# Editing a nanobody against a HEAT repeat protein

The target is a HEAT repeat domain-containing protein from Pseudomonadota.

Target sequence: MIHSAEEFKRYVESDNEEEFLKSRDAASDYVWFDILSKYPDLARQVAFNNTISMSVLEKLSDSEDSEVRWNVATKRRINRLIFERLAHDSDSSIRHRIACNPKVPADILTQLASDDDELVAEAAKKRLKI

Starting nanobody: EVQLVESGGGLVQPGGSLRLSCAASGFTVSIYYISWVRQAPGKGLEWIGRIQDEDYTFYNPSLKSLVTISRDNSKNTLYLQMNSLRAEDTATYYCARGKGNGTISPSNIGKGMAYWGQGTTVTVSS

Co-folded model of the target and the binder:
């Protein structure tokens, strides 16, 4: 369990491999939001943590940093709100990642089959077998 | 001791392809986020992209269609595949790692490179 924003920062910045791996532990939503407030540059590291709650994922899905949004798009457990948001993302790489997400709702995948970006549309059509 | 050694550079004709290698020692490449960076003669550092845990990759948008980053964990080695090379791709290419697992990006590239090698030079010329 990660107990503070400062503890998370220490883990992700550690050159010790055992200590760095502790950055993958769970934390409360209070701690995650405290990290994002105090250390906004660590949003990329928060996005890589696979234990963060839906509330934290929703916050990250609206990030100005496309790498943060792309990492959210890789998560199989994101909710429909996030799928909808990222399926309309201005960055075609993020829309492509949504089209490749195993858990993407079928109606959103159908929408992506008509995407302006040919790679996004082709990935969606392949998944729909059309 | 943390070390990164780049290799595979050389002379290549425009339109050609080249694969660069980054041999790492003193740390496990699959744990850390490692970037490729380049510096053209007389220019500043340019971030190419990064590979991180589970082989997720991120690329400089202007280079995304031209490069692919990969790794072979059994050899503790990263690769940069470059295709359709142009004269403007002439540069010294580095692999680099931040302190701990700090992310190297265009905004912190020089300050974020805690460990990096001597680089390997690619010349694209007819």

All structures and binding effects described here are computed predictions, not measurements.

## CDR1 and CDR3

Round 1 applies I31L/G102T to the starting nanobody, our first parent sequence. Should these edits be adopted, the target is predicted to be held more weakly. Binder I31, in CDR1, rests against target E17 and F20, while G102, in CDR3, has no stable partner. The variant cannot be placed reliably on the target, so its contacts cannot tell us which edit is responsible.

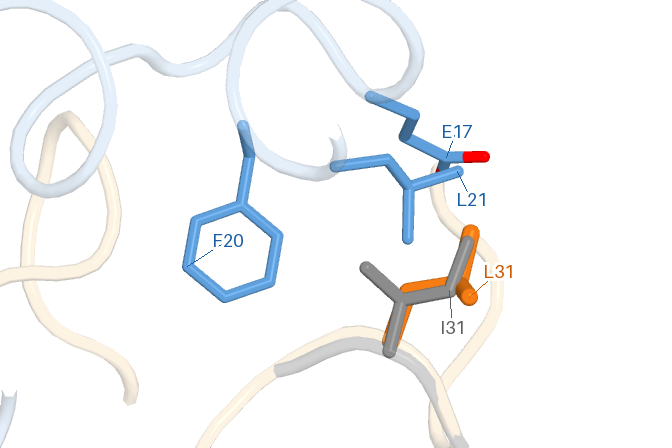
I31L beside target E17, F20 and L21, with the old side chain gray, the new one orange and target residues blue. Only one of the repeated predictions is pictured each time, with dashes for its possible hydrogen bonds; some don't hold up in repeat predictions, and the text doesn't count them.

In round 2, K99R/T103A makes predicted binding about the same. Binder R99 forms a salt bridge to target D15, where lysine had no lasting contact. Binder A103 sits against target F48, whereas threonine only grazed target E67. Notice that new contacts need not add up to a better design. The parent sequence stays.

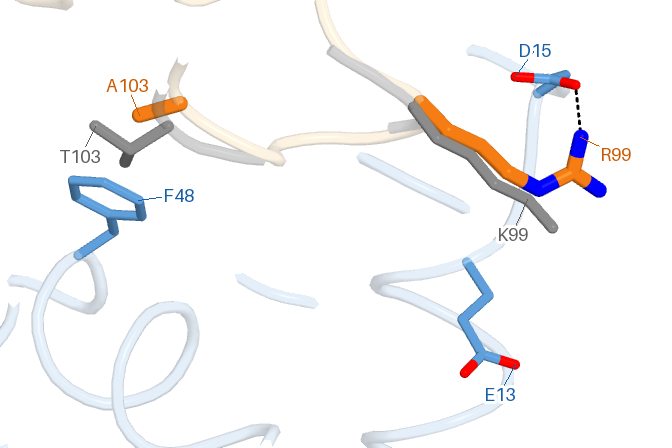
K99R/T103A with target E13, D15 and F48.

## CDR2 and the neighboring loops

Round 3 brings Y32W/F58R, which is predicted to outperform the parent sequence by a wide margin. In CDR1, Y32 lay against target E17; the larger W32 covers target D15, E17 and F20 and hydrogen-bonds to E17. In CDR2, F58 leaned on target W70. R58 keeps that contact, forms salt bridges with target E67 and D91, and hydrogen-bonds to target S93.

Arginine plausibly suits this spot because it can lie along an aromatic ring while offering positive charge to nearby acids. Binder Q52 and Y56 also gain hydrogen bonds, although binder N101 leaves target F20. We cannot divide the credit between the edits, and both enter the parent sequence.

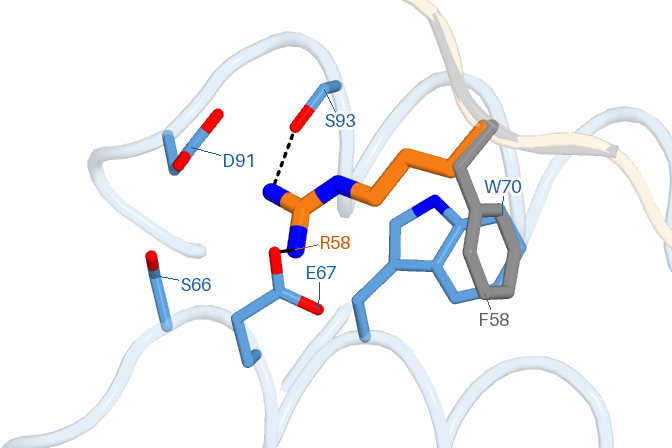
F58R with target S66, E67, W70, D91 and S93.

Round 4 tries I31L/D53P. With these edits, expect the target to be held far more weakly. Binder I31 now contacts target E17, F20 and L21, and its backbone hydrogen-bonds to target R24; leucine keeps only L21. Binder P53 meets target F48 but gives up aspartate's hydrogen bond to target N50. Leucine's different branching, proline's restricted backbone or both may spoil the fit.

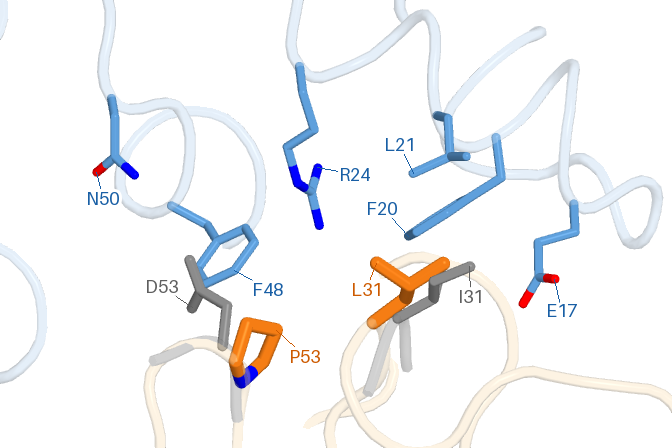
I31L/D53P with target E17, F20, L21, R24, F48 and N50.

In round 5, R58D/K99R makes modelled binding much weaker. Binder D58 finds a salt bridge to target R97 but loses target E67, W70, D91 and S93. Binder R99 has no steady partner this time. The likely problem is a short, negative side chain at a site where a long, positive one paired with acids.

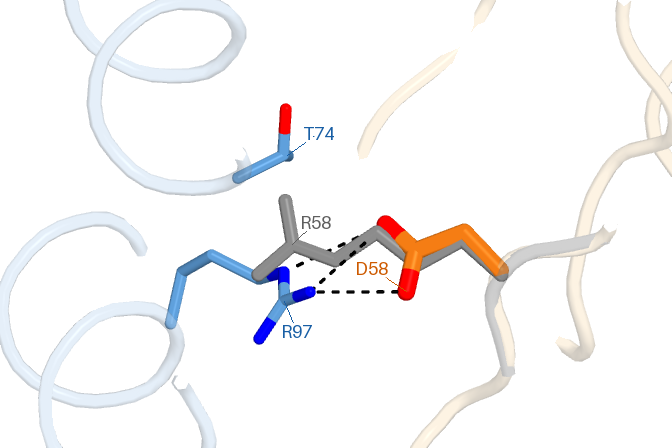
R58D with target T74 and R97.

Round 6 tests R50K/R58H, which falls short of the parent sequence in predicted binding. Binder K50 preserves arginine's salt bridge to target E67. Binder H58 still touches target E67 and W70, but offers E67 a hydrogen bond in place of a salt bridge and misses target D91 and S93. Histidine, shorter and mostly uncharged, is the likelier cause.

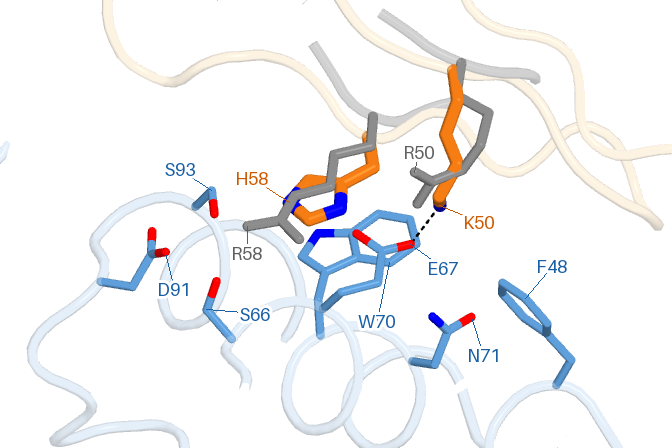
R50K/R58H with target E67, W70, D91 and S93.

Round 7 introduces Y56W/G100R. Should it be adopted, the computed hold on the target will be weaker. Binder W56 retains target T74 and R97 but loses tyrosine's contact with W70 and its hydrogen bond to the T74 backbone. In CDR3, G100 only skimmed the target; R100 forms a salt bridge with target E13 but approaches the positive target K9. Either the lost tyrosine contacts or that repulsion could outweigh the new bridge.

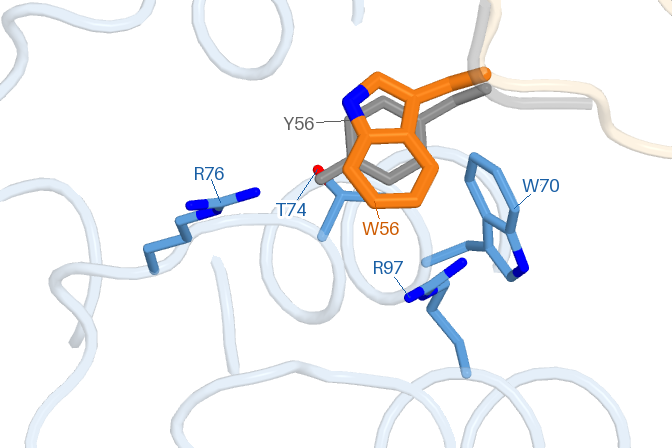
Y56W with target W70, T74, R76 and R97.

In round 8, E54L/D55G makes predicted binding stronger. Direct contacts do not explain why: binder position 54 just brushes target N50 before and after, and position 55 has no stable partner. Next door, however, binder D53 trades its hydrogen bond to N50 for packing and a salt bridge with target R24. Removing the acids or adding a flexible glycine may let the loop settle differently. Both edits join Y32W/F58R in the parent sequence.

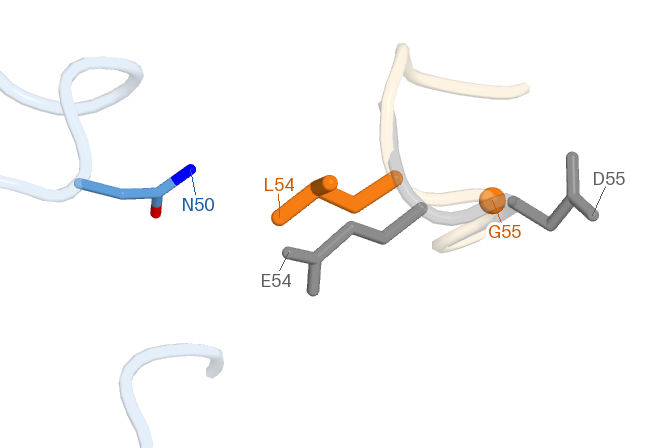
E54L/D55G with target N50.

Round 9 offers Q52N/S105D, predicted to underperform the parent sequence badly. Binder Q52 lies against target F48 and hydrogen-bonds to target N71. Asparagine, one carbon shorter, loses both and merely grazes target W70. In CDR3, D105 turns serine's hydrogen bond with target R44 into a salt bridge. That apparently cannot offset the losses, which include binder Y33's contacts with target F20 and R24.

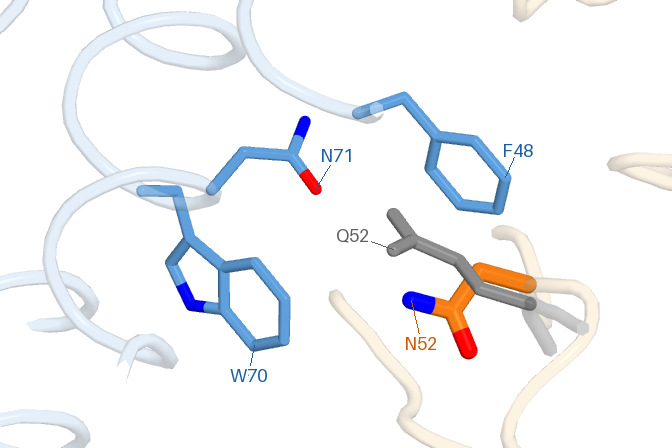
Q52N with target F48, W70 and N71.

## The loops facing the target's N-terminal region

Round 10 tries T28L/N101R. If it is adopted, the target is expected to be held much more loosely. Binder T28 hydrogen-bonds to target E17, and leucine lacks its hydroxyl. Binder N101 nestles among target V12, E13 and L42, with a backbone hydrogen bond to target Q45, so arginine may be too bulky there. These remain guesses, because the variant has no dependable modelled placement.

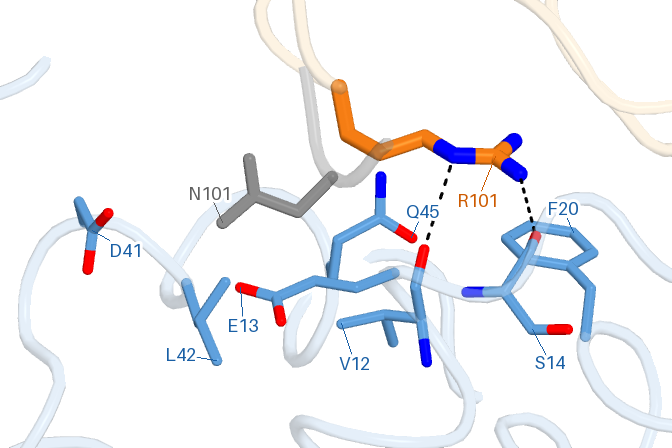
N101R with target V12, E13, L42 and Q45.

In round 11, I31V/G102P leaves computed binding essentially unchanged. Binder V31 keeps isoleucine's contacts with target E17, F20, L21 and R24. Binder P102 gives up glycine's glancing touch on target Q45, and neighboring N101 loses target E13. Valine, like isoleucine and unlike leucine, branches at the beta carbon, which may be the shape this site prefers. Neither edit is kept.

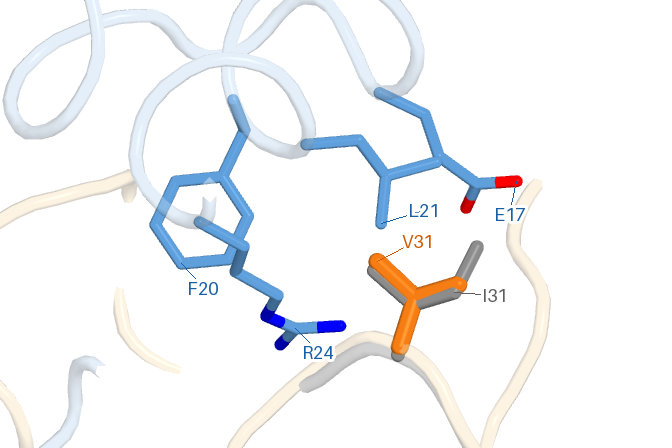
I31V with target E17, F20, L21 and R24.

## Around target W70, F48 and F20

Round 12 tests R58N/T103G, whose predicted binding lies far below that of the parent sequence. Binder N58 loses arginine's whole network and only brushes target R97. Binder G103 has no side chain to replace threonine against target F48. The nanobody also shifts on the target, and its Y33 leaves target F20 and R24, suggesting that the lost contacts helped set its orientation.

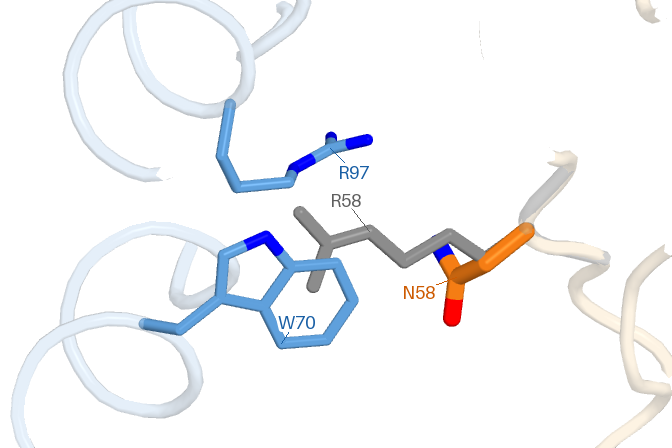
R58N with target W70 and R97.

Round 13 introduces Y33K/S105K. Adopting it would greatly loosen the modelled hold on the target. Binder K33 still touches target F48 but loses tyrosine's packing with target F20 and hydrogen bond to R24. Binder K105 puts a positive charge beside target R44, where serine made a hydrogen bond. Both original residues partnered arginines, a role for which lysine is probably ill suited.

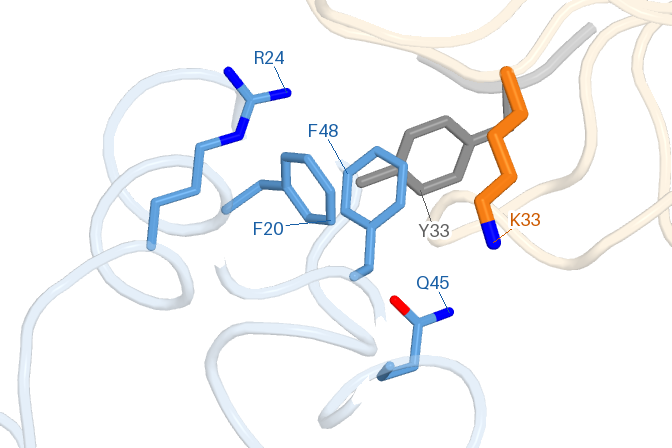
Y33K with target F20, R24, Q45 and F48.

In round 14, R58L/T103S makes predicted binding much weaker. Binder S103 maintains threonine's contact with target F48. Binder L58 rests on target W70 and T74 but cannot form arginine's polar bonds to E67, D91 and S93. Although the edits come together, this suggests that covering W70 is only part of the job at binder position 58.

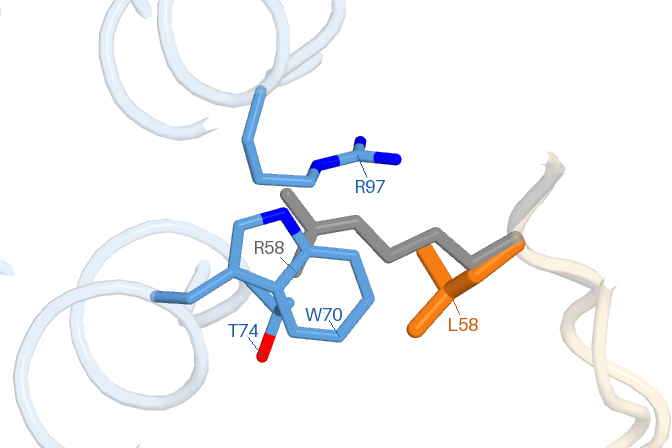
R58L with target W70, T74 and R97.

Round 15 brings R58D/K99N, computed to trail the parent sequence by a long way. No trustworthy arrangement of the complex emerges, so we can reason only from the old contacts. Binder K99 scarcely met target D15, whereas R58 paired with target E67 and D91. As in round 5, charge reversal is the main suspect.

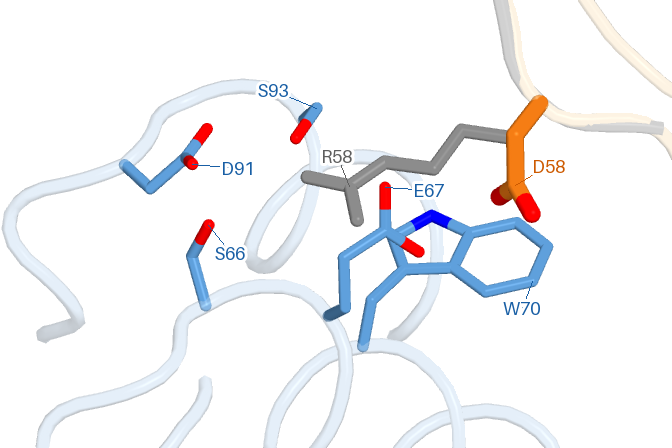
R58D with target S66, E67, W70, D91 and S93.

Round 16 tries I31N/K99A. Should these edits be adopted, the target is predicted to be held far more weakly. Binder N31 keeps target L21 and R24 but exchanges packing against E17 and F20 for a hydrogen bond to E17. Binder T28, W32 and Y33 lose contacts too. Binder position 99 only swaps a faint touch on target D15 for one on V12, so a polar residue unsettling CDR1 seems the better explanation.

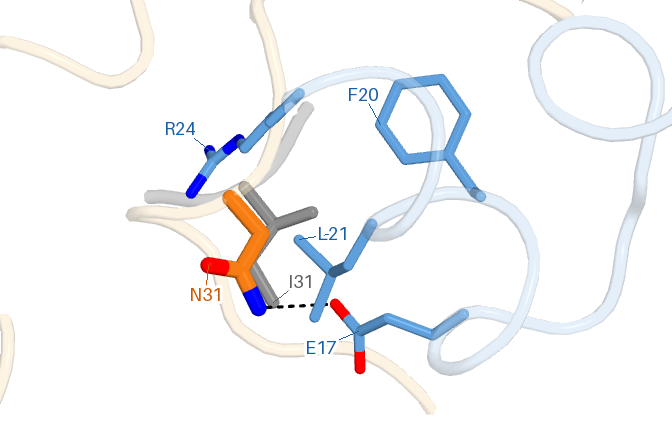
I31N with target E17, F20, L21 and R24.

## The whole interface

The best design carries Y32W/E54L/D55G/F58R. Its interface is modelled with confidence, and it is predicted to bind far better than the starting nanobody.

Final sequence: EVQLVESGGGLVQPGGSLRLSCAASGFTVSIWYISWVRQAPGKGLEWIGRIQDLGYTRYNPSLKSLVTISRDNSKNTLYLQMNSLRAEDTATYYCARGKGNGTISPSNIGKGMAYWGQGTTVTVSS

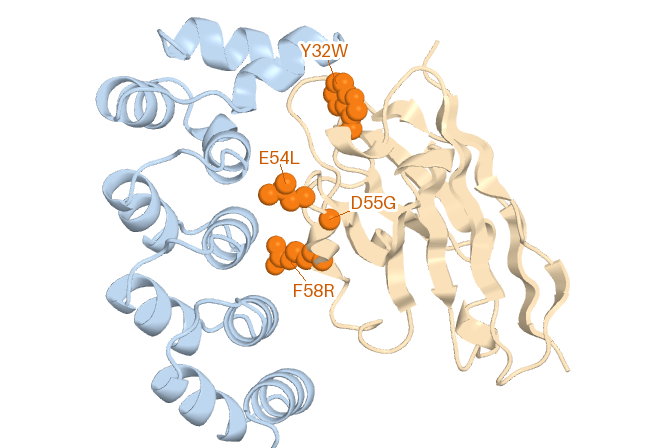
The final complex, with the target pale blue, the binder pale orange and side chains that differ from the start as orange spheres.

In CDR2, the predictions favor arginine at 58, lying against target W70 while reaching E67 and D91. Every variant that replaces it fares worse, though each carries another edit. They also favor a positive residue at 50, glutamine's reach at 52, tyrosine at 56, and L54 with G55, alongside D53 paired with target R24.

In CDR1, they favor a beta-branched hydrophobic residue at 31 and aromatics at 32 and 33, together covering target E17, F20 and L21, with binder T28 hydrogen-bonding to E17. In CDR3, they favor keeping the compact G100, N101 and S105.

The changes to avoid, on these predictions, are shortening or reversing the charge of binder R58, making position 31 polar, and placing positive side chains beside target K9, R24 or R44.